Substitutions in an antibody against a Flavobacteriia RNA-binding transcriptional accessory protein

The target, an RNA-binding transcriptional accessory protein from Flavobacteriia, or possibly one domain of it: MKNITNFGCFVDIGIKESGLVHISQLKVGFVSDVNEVVKLHQHVDVKVTEVDEDRKRIQLTMIL

The starting antibody Fv, numbered sequentially along each chain: VH: EVQLVESGGGLVQPGGSLRLSCAASGFDFDERAIHWVRQAPGKGLEWVAGIILWFDETYYADSVKGRFTISADTSKNTAYLQMNSLRAEDTAVYYCAREGTEEDNYGWYWGQGTLVTVSS VL: DIQMTQSPSSLSASVGDRVTITCRASQFVYSRHLAWYQQKPGKAPKLLIYGASSLQSGVPSRFSGSGSGTDFTLTISSLQPEDFATYYCQQDSYISTTFGQGTKVEIK

Predicted structure:
Amino acid sequence: MKNITNFGCFVDIGIKESGLVHISQLKVGFVSDVNEVVKLHQHVDVKVTEVDEDRKRIQLTMIL
Amino acid sequence: EVQLVESGGGLVQPGGSLRLSCAASGFDFDERAIHWVRQAPGKGLEWVAGIILWFDETYYADSVKGRFTISADTSKNTAYLQMNSLRAEDTAVYYCAREGTEEDNYGWYWGQGTLVTVSS
Amino acid sequence: DIQMTQSPSSLSASVGDRVTITCRASQFVYSRHLAWYQQKPGKAPKLLIYGASSLQSGVPSRFSGSGSGTDFTLTISSLQPEDFATYYCQQDSYISTTFGQGTKVEIK
Repeated sequence: MKNITNFGCFVDIGIKESGLVHISQLKVGFVSDVNEVVKLHQHVDVKVTEVDEDRKRIQLTMIL
Repeated sequence: EVQLVESGGGLVQPGGSLRLSCAASGFDFDERAIHWVRQAPGKGLEWVAGIILWFDETYYADSVKGRFTISADTSKNTAYLQMNSLRAEDTAVYYCAREGTEEDNYGWYWGQGTLVTVSS
Repeated sequence: DIQMTQSPSSLSASVGDRVTITCRASQFVYSRHLAWYQQKPGKAPKLLIYGASSLQSGVPSRFSGSGSGTDFTLTISSLQPEDFATYYCQQDSYISTTFGQGTKVEIK
């Protein structure tokens, strides 16, 4: 877990490019605040849902 | 060093259009949300629009929906506010701001503002 | 939408006075997302307090913040001439940011 934002969290997935879990993808159900679900430096399990190679953006989910 | 520099303000007639620019530097532009916040003369701060760059998500205050469009060009590290169908009540200083994250203790960073005057 | 209501809208006080400004949210706000700003005429807002109670670097220690949930307070323990300004609270959450209407502080 690299950084936490209002709209989700950035995860180090072992490559140069950053991956982001959107707030809606943190868990099933409503999330009022990203900080209530995750902590800085936490290890989390993620799945890649979208890769935008042109923009070098990786979208992730924590809903496995 | 973080910088946000607004430009494009000026005098425009009612019903006219104007595009504001916000040139950003000193941080990872793609990883942030950028906002426009305006302040009419002698009035408080009013949030106008925001863009979450990673997801291309845009959001607007009800007072500007359908008239204003926020966008960005990540190759230029620049956000824009396209303002159409301008009204006298849109007269304000327009600030560009970077939304805070946990790394900044959720504190926002603000530009210096650009004045938009809508008058005959 | 979360409404932020500041009180008072304006005040006039003497140098050395203790000044208290309140901000009330229409629904629960996590303290980490509550900030206080100072704005002087012709300038952008300046961050004073983050996380409801933490002092931003470079801000004088006479400024302090307190509160949680729906009730938040900014205090200036001993008002100085340079504290003439307007003060705003802000809540900031996913796709939602709201400012209080502002409190103008005048020094005599």

Every structure and outcome here is computed by a structure prediction model, and none is measured.

Light Arg32, in CDR-L1, forms salt bridges with the target's Asp33 and Glu36 and rests against Asn35. What does light p.Arg32Gly do?

Prediction: The mutant is less likely to bind than the starting design. Glycine makes no steady contact, and neighboring light Tyr30 loses its hydrogen bond to target Ser32. This acidic patch probably favors a positive partner.

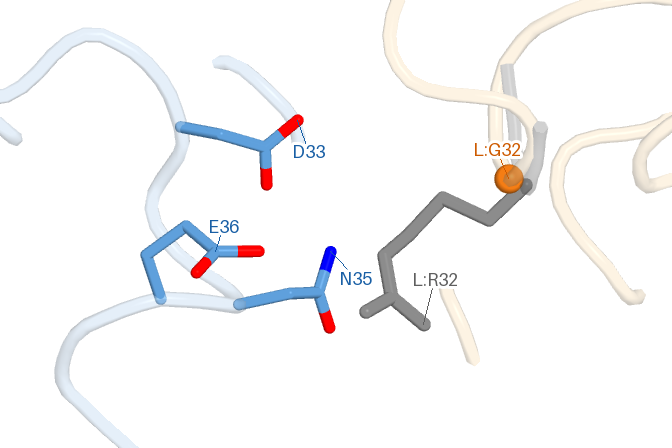
Light p.Arg32Gly beside target Asp33, Asn35 and Glu36, with the old side chain gray, the new one orange and target residues blue. Dashes in these pictures mark polar contacts in a single prediction; only those that persist from model to model count as bonds in the text.

In CDR-L3, light Tyr94 lies against target Asn6, Phe7, His22 and Ile23, and hydrogen-bonds to His22. How does light p.Tyr94Leu fare?

Prediction: Binding becomes less likely. Leucine has no lasting hold on the target. Although hydrophobic, it lacks both the broad ring and the hydroxyl that appear to suit this partly polar surface.

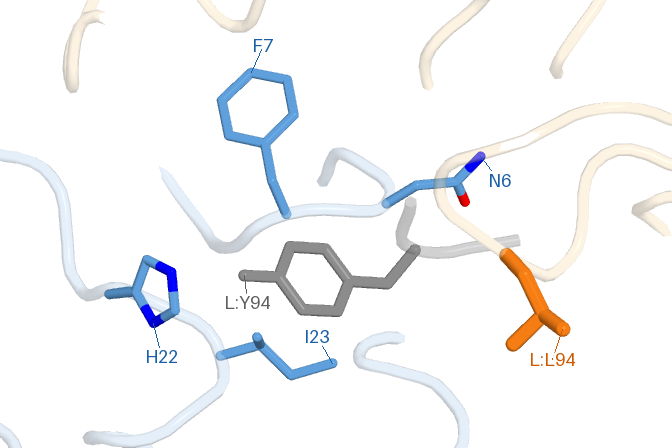
Light p.Tyr94Leu with target Asn6, Phe7, His22 and Ile23.

Heavy Tyr106, in CDR-H3, covers target Thr5, Asn6 and Asn35 and hydrogen-bonds to Asn35. What follows from heavy p.Tyr106His?

Prediction: By the model, this mutant is less likely to bind. Histidine only grazes Asn6 and Asn35, so its smaller ring seems to lack the necessary reach.

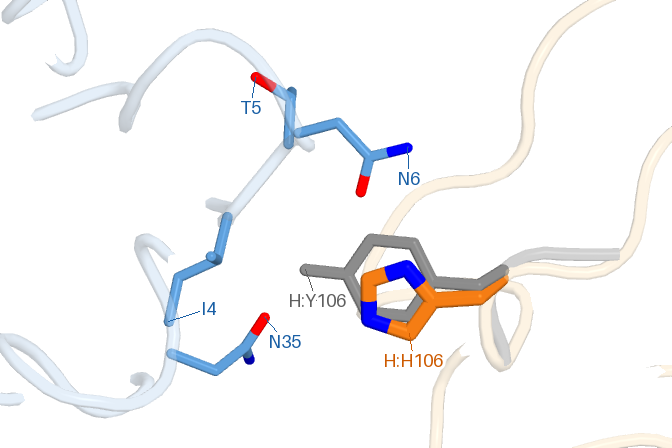
Heavy p.Tyr106His with target Ile4, Thr5, Asn6 and Asn35.

Heavy Leu53, in CDR-H2, hydrogen-bonds to target Arg57 through its backbone. Does heavy p.Leu53Ile change anything?

Prediction: The mutant is about as likely to bind as the starting design, which stays the best design so far. Isoleucine hardly meets Arg57, and heavy Asp56 loses its salt bridge to that arginine. These particular bonds appear dispensable.

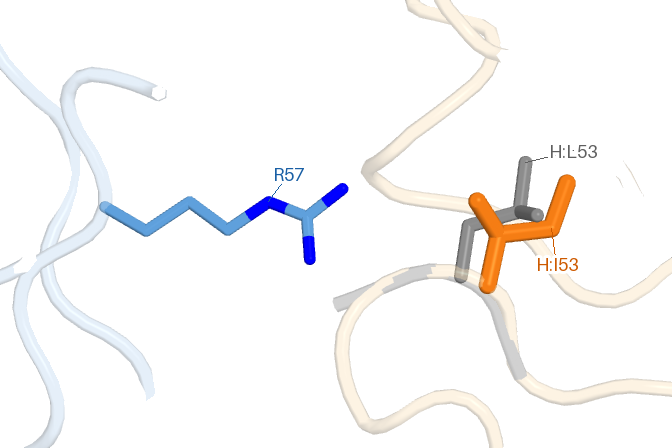
Heavy p.Leu53Ile near target Arg57.

Heavy Glu31, in CDR-H1, leans on target Phe10. What happens when heavy p.Glu31Lys reverses its charge?

Prediction: The likelihood of binding hardly moves. Lysine leans on Phe10 too, suggesting that the contact depends on the carbon stretch both side chains share.

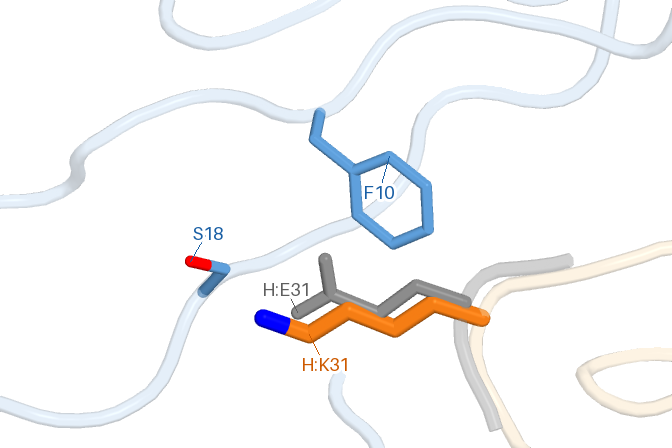
Heavy p.Glu31Lys with target Phe10 and Ser18.

Heavy Phe55, in CDR-H2, sits against Leu20, His22 and Gln59 on the target's strands. What comes of adding a hydroxyl with heavy p.Phe55Tyr?

Prediction: The model finds binding about equally likely. Tyrosine keeps the packing and hydrogen-bonds to the backbone of His22, while heavy Asp56 lets go of target Arg57. An added hydrogen bond need not be a net gain.

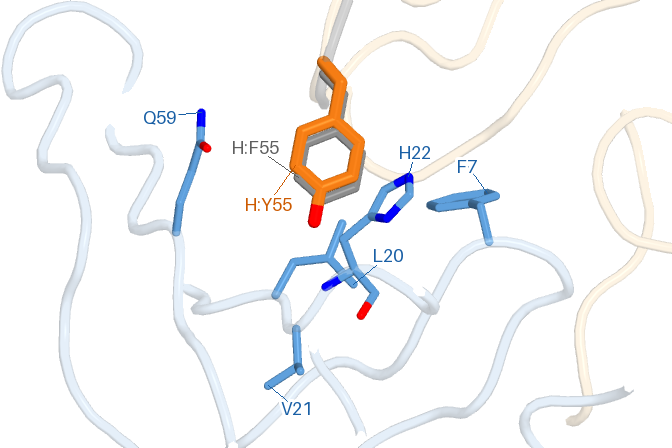
Heavy p.Phe55Tyr with target Phe7, Leu20, Val21, His22 and Gln59.

Next door, heavy Asp56 forms salt bridges with target Arg55 and Arg57. Where does heavy p.Asp56Tyr leave the design?

Prediction: It is neither more nor less likely to bind, although tyrosine finds no steady partner. Salt bridges exposed to water often contribute little, which may be the case here.

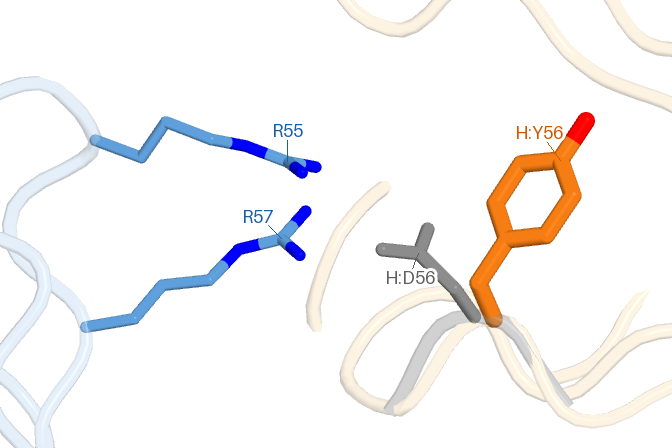
Heavy p.Asp56Tyr near target Arg55 and Arg57.

Back at light Tyr94, with its ring against target Asn6, Phe7, His22 and Ile23, what does light p.Tyr94Arg bring?

Prediction: This mutant is less likely to bind. Arginine touches Ile23 and Phe30 and hydrogen-bonds to the backbone of Val31, but leaves Asn6, Phe7 and His22. Taken with leucine, this suggests that the site favors tyrosine's ring and its bond to His22.

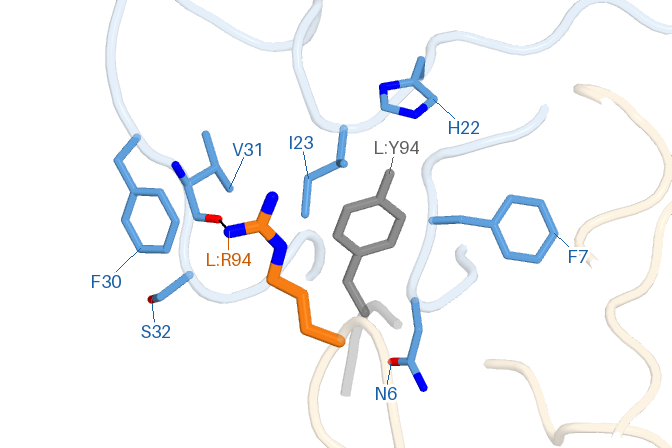
Light p.Tyr94Arg with target Asn6, Phe7, His22, Ile23, Phe30, Val31 and Ser32.

Heavy Tyr106 spans target Thr5, Asn6 and Asn35. What if heavy p.Tyr106Thr puts a hydroxyl there on a short side chain?

Prediction: The chance of binding falls. Threonine makes no steady contact, and small gains by heavy Thr101 and light Asp92 do not compensate. Like histidine, it is probably too short.

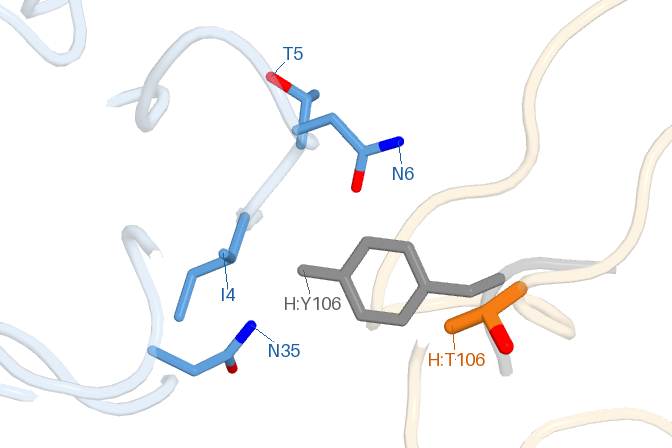
Heavy p.Tyr106Thr with target Ile4, Thr5, Asn6 and Asn35.

Consider heavy Phe55 again, against target Leu20, His22 and Gln59. What is the effect of heavy p.Phe55Val?

Prediction: The mutant is more likely to bind and becomes the best design so far, so Val55 is carried forward. Valine touches only His22, while the backbone hydrogen bond of heavy Trp54 moves from target Arg57 to Gln59. Removing a bulky ring, which tyrosine retained, may let the loop settle differently.

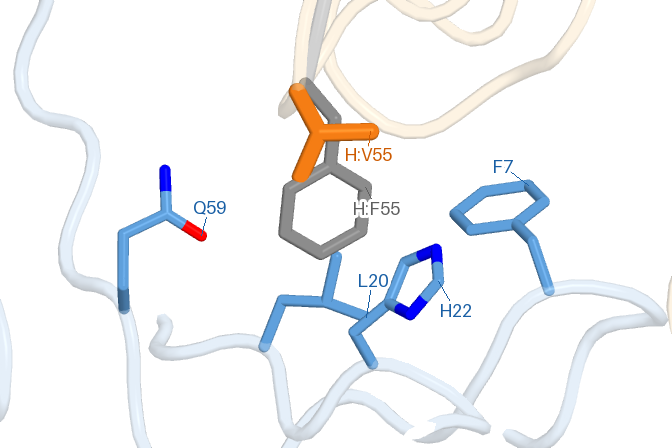
Heavy p.Phe55Val with target Phe7, Leu20, His22 and Gln59.

Light Tyr30, in CDR-L1, hydrogen-bonds to target Ser32 and lies over Asp33 and Glu36. How does light p.Tyr30Asn compare with the Val55 design?

Prediction: The two are about equally likely to bind. Asparagine hydrogen-bonds to Glu36 instead, so a small polar group seems to serve as well as the ring.

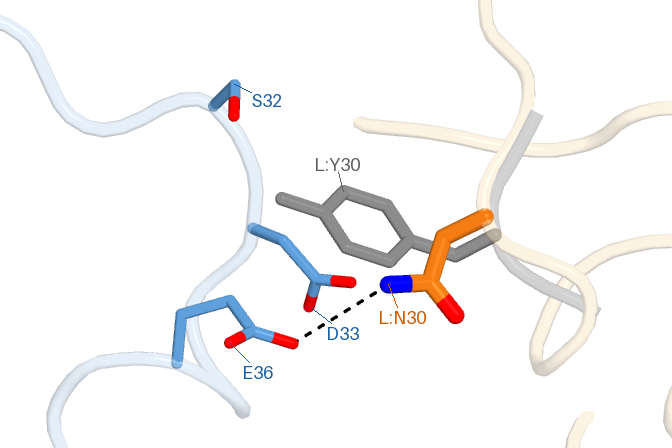
Light p.Tyr30Asn with target Ser32, Asp33 and Glu36.

Heavy Leu53 still offers its backbone to target Arg57. What should we expect from heavy p.Leu53Pro?

Prediction: Binding is less likely. The backbone bond survives, though heavy Glu31 loses a hydrogen bond to target Ser18. The contacts give no clear explanation, but proline may restrict the loop in a way isoleucine does not.

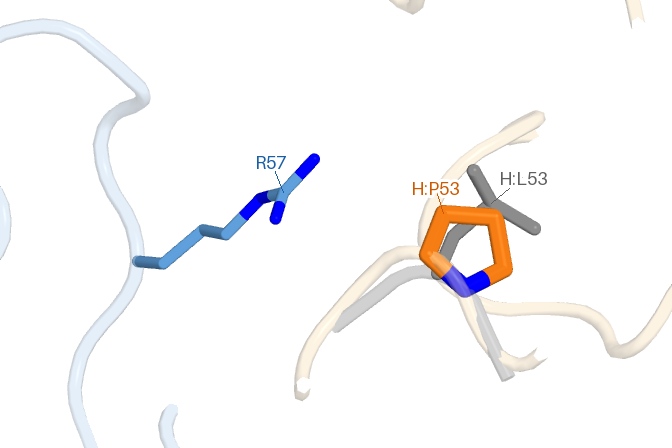
Heavy p.Leu53Pro near target Arg57.

Heavy Glu103, in CDR-H3, rests on target Asn3 and hydrogen-bonds to it through its backbone. How does the model judge heavy p.Glu103Pro?

Prediction: The mutant is far less likely to bind. Proline leaves Asn3 and just brushes Leu40, and heavy Glu31, Trp54 and Glu99 all lose contacts. With its constrained backbone and no amide hydrogen, proline probably disrupts the loop's fit along the target strand.

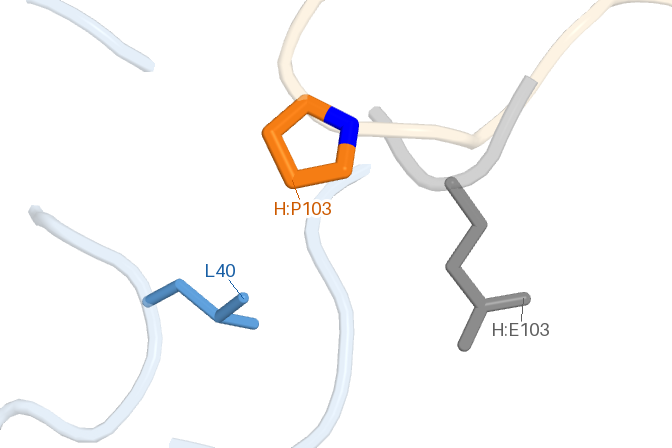
Heavy p.Glu103Pro near target Leu40, with the old binder laid onto the new pose.

Heavy Asp30, in CDR-H1, lies against target Arg57 and forms a salt bridge with it. What happens when heavy p.Asp30Asn removes the charge?

Prediction: The likelihood of binding is essentially unchanged. Asparagine hydrogen-bonds to Arg57, so a neutral polar partner appears sufficient.

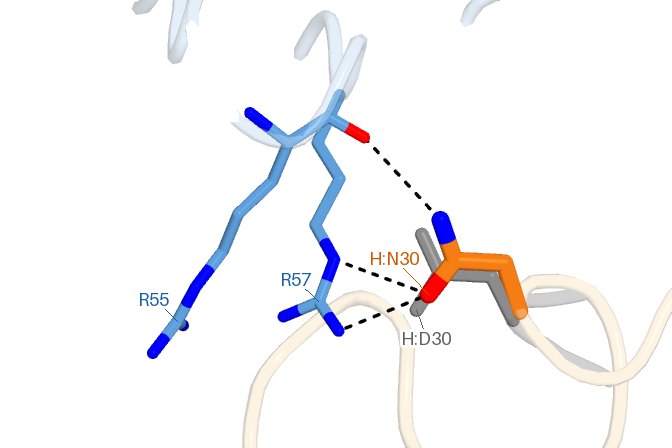
Heavy p.Asp30Asn with target Arg55 and Arg57.

Heavy Thr101, in CDR-H3, hydrogen-bonds to target Asn3 and nestles against Thr5. What does another small polar residue do, in heavy p.Thr101Asn?

Prediction: Binding becomes much less likely. Asparagine makes no steady contact, and heavy Trp54, Val55 and Asp56 lose contacts over in CDR-H2. Threonine's short, branched shape may position the loop in a way that polarity alone cannot.

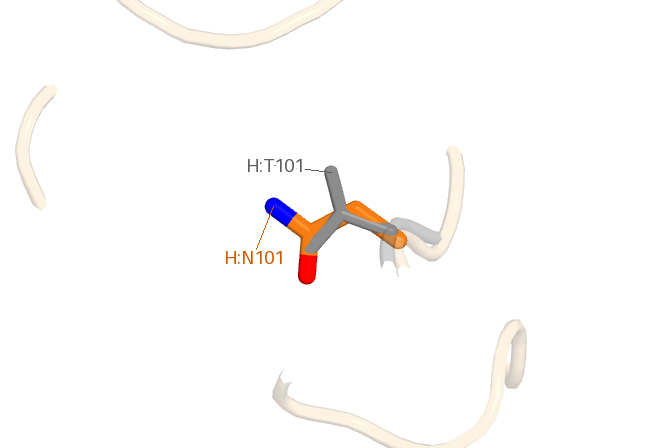
Heavy p.Thr101Asn, with the old binder laid onto the new pose and no target residue close enough to draw.

Heavy Trp54, in CDR-H2, presses on target Phe10, Ser18, Leu20 and Arg57. It hydrogen-bonds to the backbone of Ile58 and, through its own backbone, to Gln59. What about heavy p.Trp54Tyr?

Prediction: By the model, this mutant is more likely to bind, and Tyr54 joins Val55 in the best design so far. Tyrosine keeps Phe10, Leu20 and Arg57, adds packing against Ile58, and hydrogen-bonds to the backbones of Ser18 and Ile58. Its own backbone bonds to Arg57. The slimmer ring probably fills the hydrophobic site while its hydroxyl satisfies the polar backbone lining it.

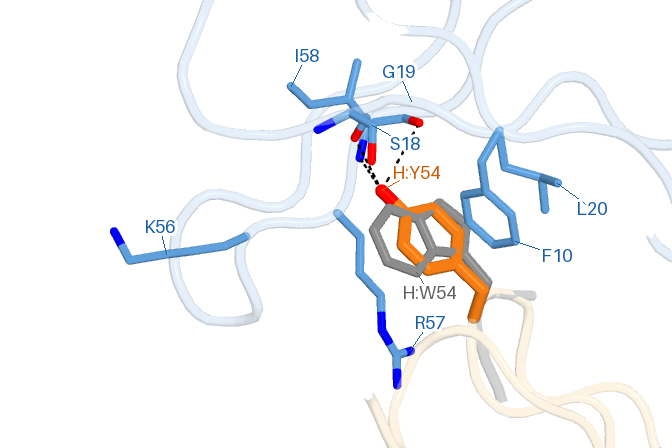
Heavy p.Trp54Tyr with target Phe10, Ser18, Gly19, Leu20, Lys56, Arg57 and Ile58.

In this design, heavy Thr101 still meets target Asn3 and Thr5. What results from heavy p.Thr101Tyr?

Prediction: The mutant is far less likely to bind. Tyrosine touches Thr5 but loses the bond to Asn3. Heavy Glu102 also loses its backbone pairing with target Ile4, and heavy Tyr54 its packing against Ile58. As with asparagine, the damage spreads, suggesting that threonine's exact fit helps seat the loops.

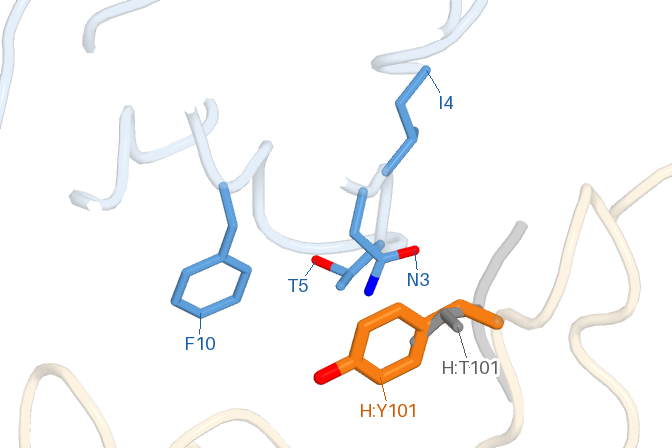
Heavy p.Thr101Tyr with target Asn3, Ile4, Thr5 and Phe10.

Heavy Asp30 retains its salt bridge with target Arg57. What does heavy p.Asp30Gly do?

Prediction: The chance of binding drops sharply. Glycine has no steady contact, the antibody shifts on the target, and heavy Tyr54 slips away from target Ile58. Since asparagine was tolerated, the likely cause is the missing polar side chain or added backbone flexibility, more than the lost charge.

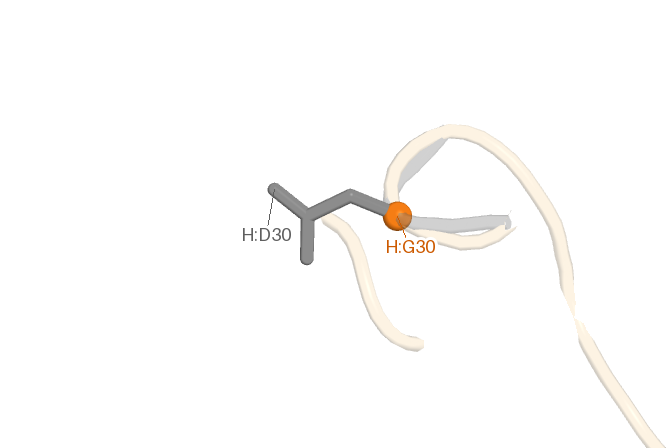
Heavy p.Asp30Gly, with the old binder laid onto the new pose and no target residue close enough to draw.

The best design overall carries heavy p.Phe55Val/p.Trp54Tyr. By the model, it is more likely to bind than the starting design, and its interface is predicted with confidence.

Its sequence: VH: EVQLVESGGGLVQPGGSLRLSCAASGFDFDERAIHWVRQAPGKGLEWVAGIILYVDETYYADSVKGRFTISADTSKNTAYLQMNSLRAEDTAVYYCAREGTEEDNYGWYWGQGTLVTVSS VL: DIQMTQSPSSLSASVGDRVTITCRASQFVYSRHLAWYQQKPGKAPKLLIYGASSLQSGVPSRFSGSGSGTDFTLTISSLQPEDFATYYCQQDSYISTTFGQGTKVEIK

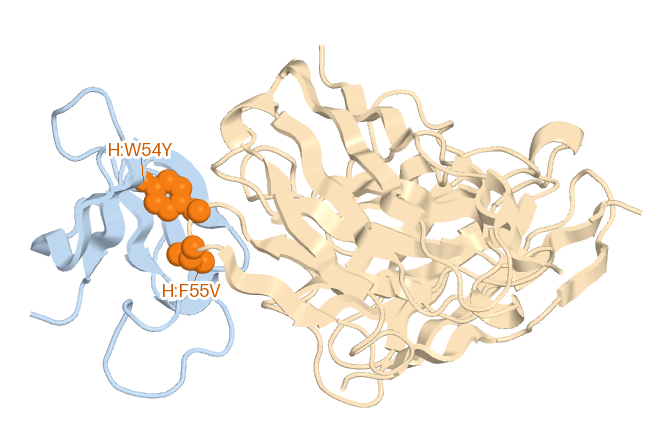
The final complex, with the target pale blue, the binder pale orange and the side chains that differ from the start as orange spheres.

So what does this target want from a binder? Along its stretch from Asn3 to Asn6, the predictions favor a closely fitted CDR-H3, with threonine at heavy 101, an undisturbed backbone at heavy 102 and 103, and tyrosine at heavy 106 reaching Asn35. At the target's Phe10, Leu20 and Ile58, they favor tyrosine at heavy 54 beside a small valine at heavy 55. They also favor tyrosine at light 94 against target Phe7 and His22, a positive side chain at light 32 facing target Asp33 and Glu36, and a short hydrogen-bond acceptor at heavy 30 for target Arg57.

Heavy 31, heavy 56 and light 30 appear more forgiving. The predictions advise against proline at heavy 53 or 103, glycine at heavy 30 or light 32, replacing heavy Thr101, and giving up the tyrosines at heavy 106 and light 94.